Q: The target is an F-box domain-containing protein from Rotaria.

Target sequence: MENSYFQLNDLPDEILMIILKNMTNVTVLFSLMGVNKRLNKIVHDGTFTSYLTFLVCSSDSSVHPYCDSIIDRFCLQILPSIHHKIQWLNLEASSMKRILFATDYPNLSGLGLYNVDDKTVKYVFNEEREGQCHVYSYPYTMQHYHGITNNFSGGLFEYVYEVSLFDELPLEHEFFLRISQSFPFMTRLSLTNNKPQNDKLCRRLNDNDHNLSVIKYLHLSELILYNAHDDYIEQFLVDTKTHLQNDIYLSIKYESLERVTHNFNRNTTRINCAKLSCIYFVRKPEFLPNLSNYFPHAEIC

Starting minibinder sequence: SYSVEVVYYDDGTLTLKISSSDYPDISLVVDAIYDEDGNIVPKISLDFYDEDGNLVKRSPSFNELDEEDDEKLKELLEDLASQ

A model of the two together, with the target as the first chain:
């Protein structure tokens, strides 16, 4: 039976980096930290220590914790040794408190929360260390947006500039309003969600859509939507839902933008699309139509 | 240039295939699977292809390569490291 660590030592550092960059950072650190001097030095690199995600996302989009033995070793050994390097944590509710209280995180700039219920959110925000948690995603248990969404808006996070949202449940207009209010200095927003919004039927049949607050993002300059359902692209581009203040770098799929703008003719998206200074198309088509009439200020990247 | 194909499994394991267009007769295959102690550990193997792109053989380790296949591996590793 082969010794896999021995085979890894036969590879040049450059090839080890290719392999390890395609493994989750938690797996890399848990499996290879302390194995030998060479591997230990490699895995201490910021590539593997800056972003830590303490959850597993299944193919059915459900989010699961790592087992307790993995979390225990991280809390007792690994996290204290690298805490100064950690800039971002993605946490699952069952292990979130243990990880947040395992050490201090002096350079933490962002936080993703998953499967978080209302009680856990209130507990985290009521601790004296609340200022270290800057980013929220709404988990499955918060899909009842009437009560849970309102309760989740317990903080103001003036030092968070980058927000990355990942949720497997629909995110409604009120969620984005709460994000804008909680992160007033946010400059970069990334959203991954493949579920349609629930409230769009009410908008077609009810004048309440005319009364929704238009969300303003005062400092937003980068918007990453290539993994977002069309409803979320509409959430940011339709002028009755959002008013973009600044020049925006947009990363998006061409087909998604084409659909949401109704083949670049839709009037209600025109104002916000005029704010786009750069559009990066993921999987860019070989031939693009002339888009300058609809996107007068945008460079196509 | 090189490419990486990856498959992630629900249990946290994964499979990688690393290929170079300059050396299409060999690919590096990595299976990151659980060992007996519960660690996810990368296990490395090699896939060899003929001129038509058909898989000819799979080698489970570097240790059992004949001289020709060892040279193919050396060339692949040097190419990948140079990029």

A: All structures and binding effects here are computed, and confirming them would take experiments.

Q: Does L77Y push the binder's affinity up or down?

A: Down, by prediction. The binder's helical Leu77 rests against target Leu11 and Ile15. Tyrosine also reaches target Pro12, but binder Ile44 loses its packing and backbone hydrogen bond with target Gln7. The bulkier, more polar side chain may shift the fit. The starting design remains the running best.

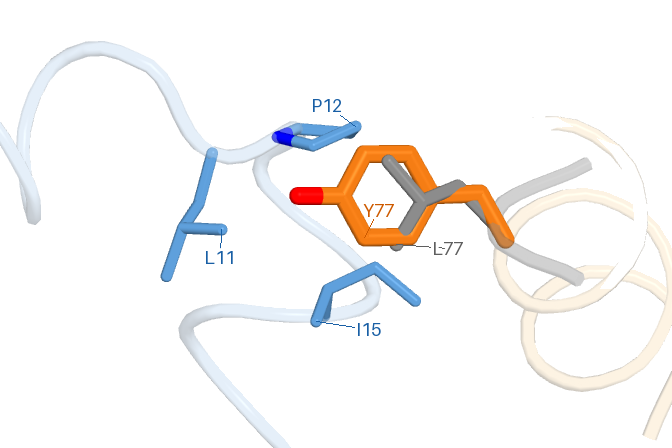
L77Y beside target Leu11, Pro12 and Ile15, with the old side chain gray, the new one orange and target residues blue. Each close-up shows one of several predicted models, with close polar atoms joined by dashes; the text goes by what most predictions agree on, which may be fewer bonds.

Q: True or false: I44Q weakens binding.

A: True, predicted binding falls sharply. Ile44, on the binder's fourth strand, touches target Gln7, Leu8 and Leu11. Glutamine yields no reliable model of the complex, perhaps because its polar amide suits those leucines poorly.

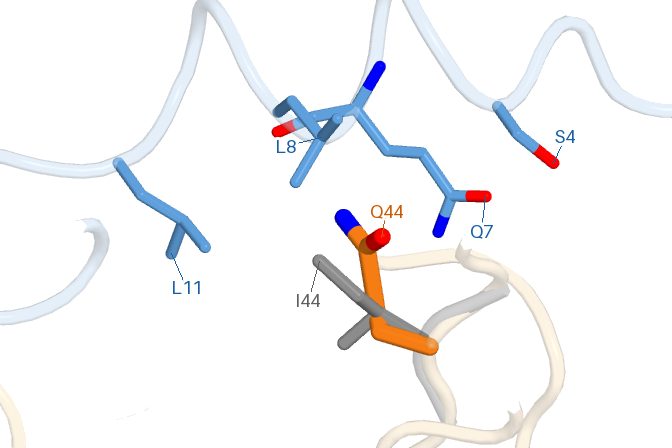
I44Q laid onto the earlier pose, near target Ser4, Gln7, Leu8 and Leu11.

Q: Is P42L+I44P expected to keep, gain or lose binding?

A: Likely to gain, and it becomes the running best. On the fourth strand, Pro42 touches target Leu8, whereas leucine also reaches Met23, Ser31 and Leu32, plausibly filling a largely hydrophobic patch. Proline at binder position 44 keeps target Gln7 and Leu8 and trades Leu11 for Ser4. The pair's backbone hydrogen bonds to target Ser4 and Gln7 disappear. Neither substitution can take sole credit.

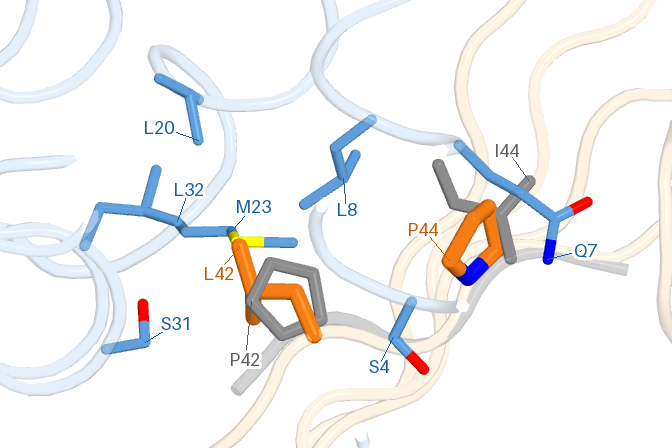
P42L+I44P with the old binder laid onto the new pose, near target Gln7, Leu8, Met23, Ser31 and Leu32.

Q: Which way does adding P60E move affinity?

A: Up in the model, so it is carried forward. The binder's loop residue Pro60 makes a backbone hydrogen bond to target Gln7. Glutamate instead lies against target Tyr5 and pairs backbones with Phe6, while binder Phe62 pairs with target Ser4. Removing proline's constraint may matter more than adding charge.

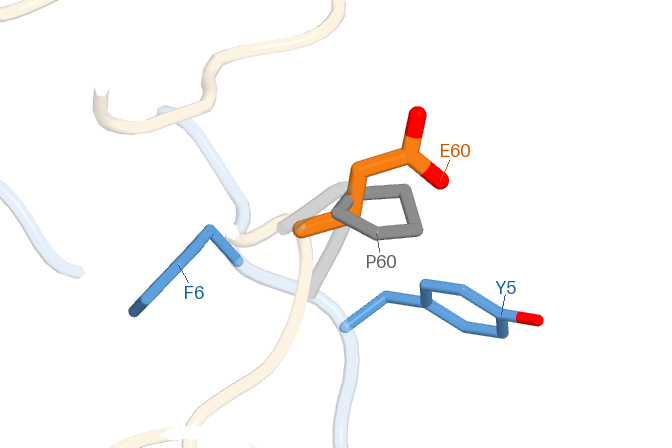
P60E beside target Tyr5 and Phe6.

Q: True or false: I40R makes a weaker binder.

A: True, it is predicted to be far weaker. Ile40, on the fourth strand, sits against target Phe30 and Ser31. With arginine the binder cannot be placed confidently, suggesting that a long, charged side chain is a poor substitute for compact hydrophobic packing.

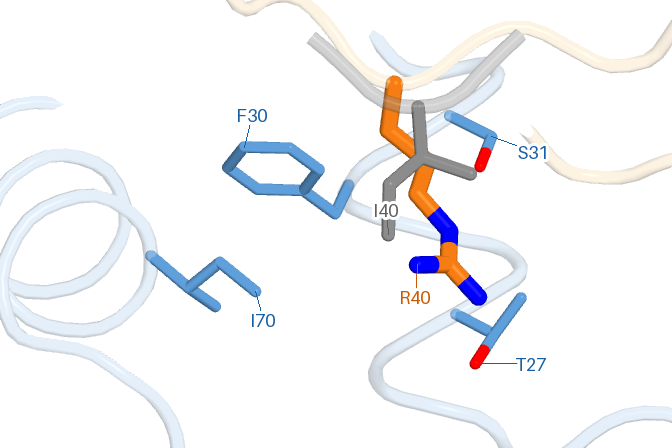
I40R near target Thr27, Phe30, Ser31 and Ile70.

Q: Should L77F keep, gain or lose binding?

A: Likely to keep it. Phenylalanine retains leucine's contacts with target Leu11 and Ile15 and adds Pro12 without clear benefit, so Leu77 stays. Tyrosine's hydroxyl may explain its poorer showing, although that round uses a different background.

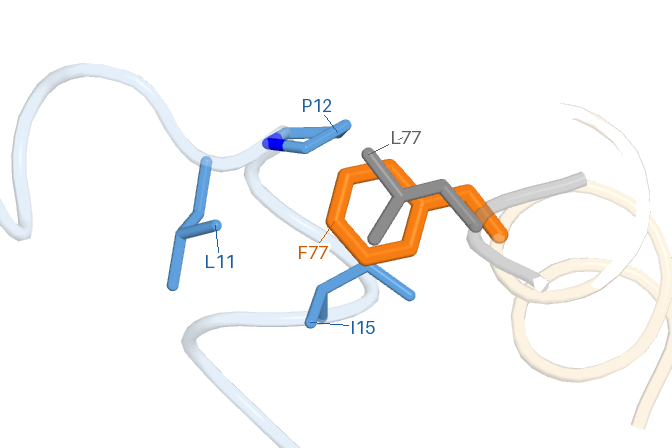
L77F beside target Leu11, Pro12 and Ile15.

Q: Does F62Y raise or lower affinity?

A: It raises predicted affinity and joins the running best. The binder's loop residue Phe62 touches target Ser4, Phe6 and Asp10. Tyrosine preserves the backbone pairing with target Ser4, adds contact with Tyr5 and hydrogen-bonds to Asp10. Its hydroxyl seems to give that carboxylate a partner while the ring stays packed.

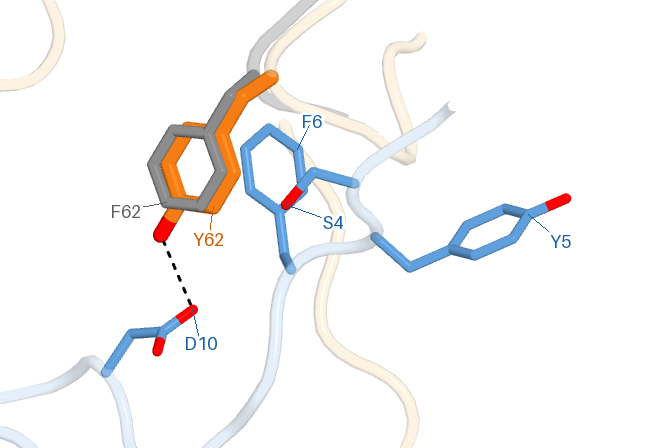
F62Y among target Ser4, Tyr5, Phe6 and Asp10.

Q: True or false: S1N+L80N weakens binding.

A: True, by a large computed margin. Binder position 1 has no consistent target contact before or after. In the helix, Asn80 still touches target Ile15 as leucine does, but binder Leu77 loses that partner. Polarity beside a hydrophobic residue is the likelier cause, though this round does not separate the substitutions.

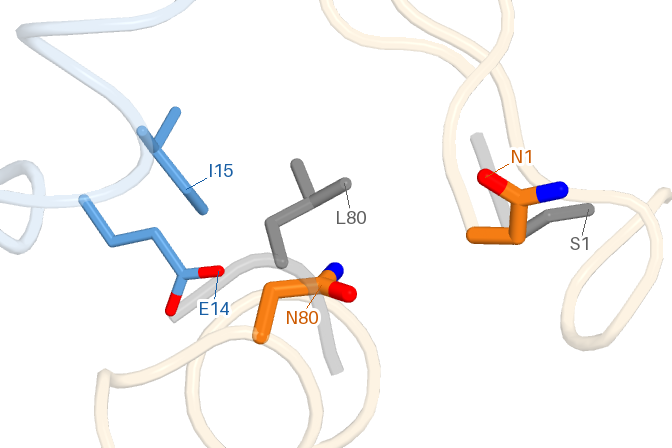
S1N+L80N with the old binder laid onto the new pose, showing target Glu14 and Ile15.

Q: Would L42A keep, gain or lose binding?

A: Likely to lose a great deal. Binder Leu42 spans target Leu8, Met23, Ser31 and Leu32, while alanine reaches only Leu8. Its methyl group probably leaves a gap where leucine fills the interface.

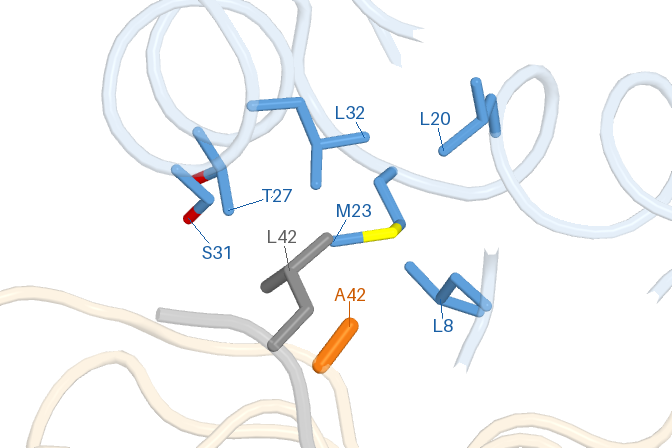
L42A near target Leu8, Met23, Ser31 and Leu32.

Q: Does L65I send affinity up or down?

A: Neither direction, the prediction suggests. Both side chains touch target Phe6 from a binder loop, and their similar size and hydrophobicity apparently serve equally well. Leu65 stays.

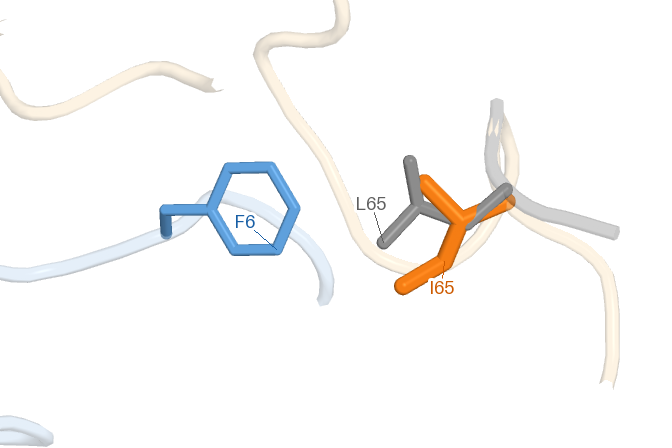
L65I beside target Phe6.

Q: True or false: L16E reduces binding.

A: True, modelled binding drops steeply. Leu16, on the binder's second strand, lies against target Ile19, Asn22 and Met23. Glutamate gives no trustworthy bound arrangement, plausibly because burying a charge against this mostly nonpolar surface is costly.

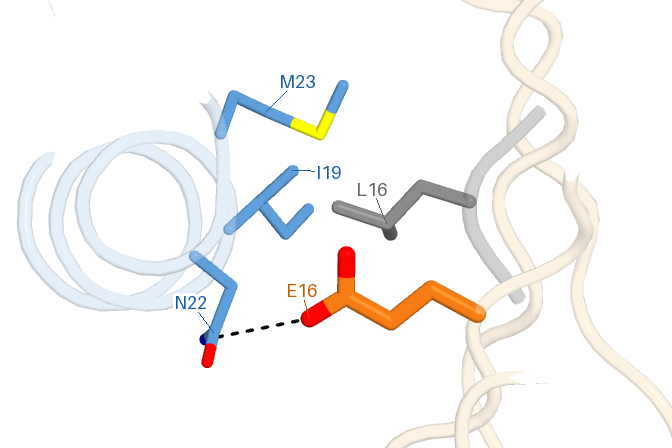
L16E near target Ile19, Asn22 and Met23.

Q: Is L28E likely to keep, gain or lose binding?

A: A heavy loss is expected. Leu28, on the third strand, only grazes target Leu11, Ile15 and Ile19. With glutamate the binder sits differently, and the new residue hydrogen-bonds to target Thr24 and Thr27. Charge may be unwelcome even at the hydrophobic patch's edge, and the new bonds do not appear to compensate.

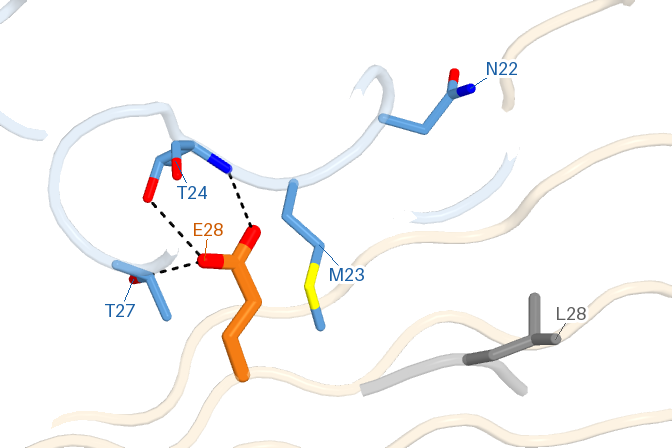
L28E with the old binder laid onto the new pose, near target Asn22, Met23, Thr24 and Thr27.

Q: Which way does L80Y push affinity?

A: Down, as computed. Tyrosine touches target Ile15 just as leucine does, while binder Tyr2 loses a hydrogen bond to target Lys21. That bond also vanishes with the neutral L65I, so the contacts do not explain the decline.

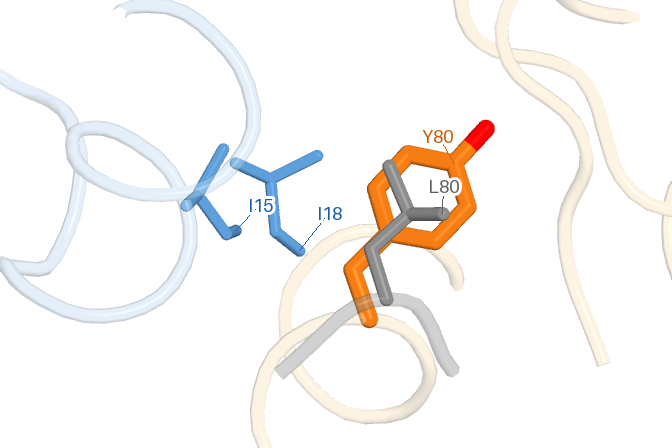
L80Y beside target Ile15 and Ile18.

Q: True or false: N39M weakens the binder.

A: False; predicted binding barely shifts. Asn39, on the fourth strand, brushes target Phe30 and Arg73. Methionine settles against that arginine, but the contact seems to add little, and Asn39 stays.

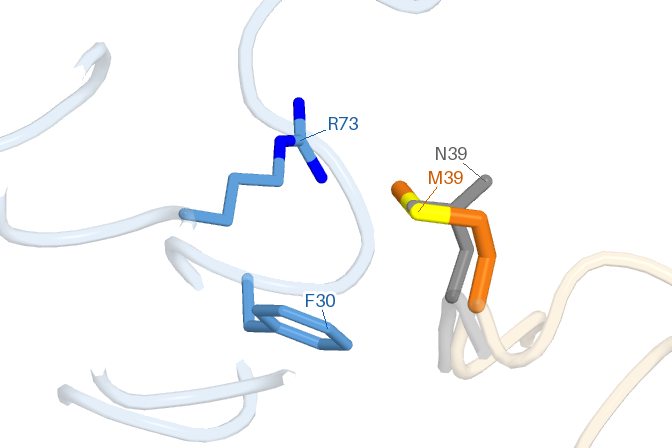
N39M near target Phe30 and Arg73.

Q: Should L80M keep, gain or lose binding?

A: Likely to keep it, leaving the running best unchanged. Methionine maintains leucine's contact with target Ile15 and extends to target Ile18. A flexible nonpolar chain may fit here more easily than tyrosine's rigid ring.

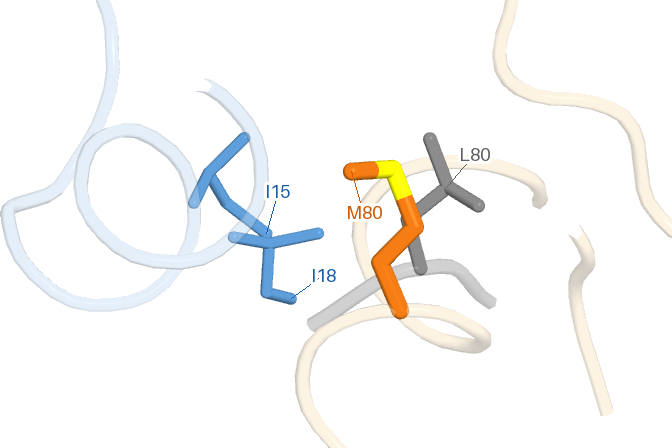
L80M beside target Ile15 and Ile18.

Q: Does L14Q move affinity up or down?

A: Up, by prediction, making a new running best. Leu14, on the second strand, touches target Met23. Glutamine keeps that contact and hydrogen-bonds to the backbone of target Thr24, while binder Asp10 regains hydrogen bonds to target Ser59. Polarity probably works here because the amide finds a partner.

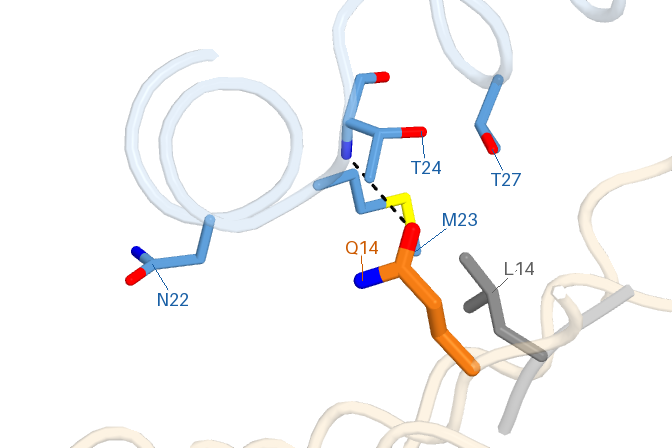
L14Q near target Asn22, Met23, Thr24 and Thr27.

Q: Which design is best overall?

A: The one carrying L14Q+P42L+I44P+P60E+F62Y, which has a confidently modelled interface and is predicted to bind far better than the start.

Its sequence: SYSVEVVYYDDGTQTLKISSSDYPDISLVVDAIYDEDGNIVLKPSLDFYDEDGNLVKRSESYNELDEEDDEKLKELLEDLASQ

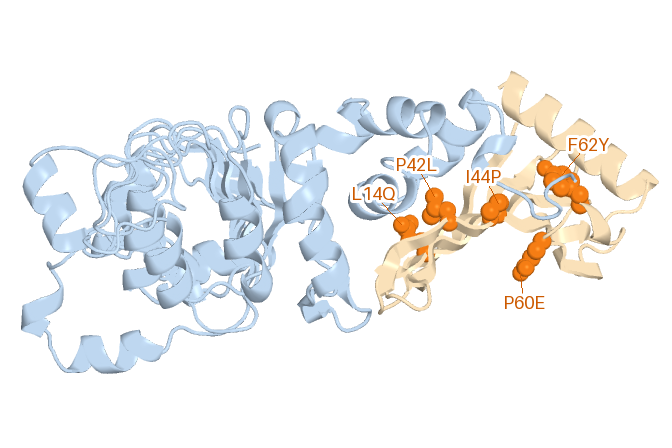
The final complex, with the target pale blue, the binder pale orange and the substituted side chains as orange spheres.

Q: What does this target want from a binder?

A: The predictions favor a hydrophobic center: binder Leu16 against target Ile19 and Met23, binder Ile40 against target Phe30, and a leucine-sized side chain at 42 reaching target Leu8, Met23 and Leu32, accompanied by proline at 44. Near target Ile15, the binder's helix does best with nonpolar residues: leucine or phenylalanine at 77, and leucine or methionine at 80.

Around that center, they favor specific hydrogen bonds: binder Gln14 to the backbone of target Thr24, binder Tyr62 to target Asp10, and the loop backbone at 60 and 62 paired with target Phe6 and Ser4.

They disfavor glutamate at binder positions 16 and 28, arginine at 40, alanine at 42, glutamine at 44, tyrosine at 77 or 80, and probably asparagine at 80.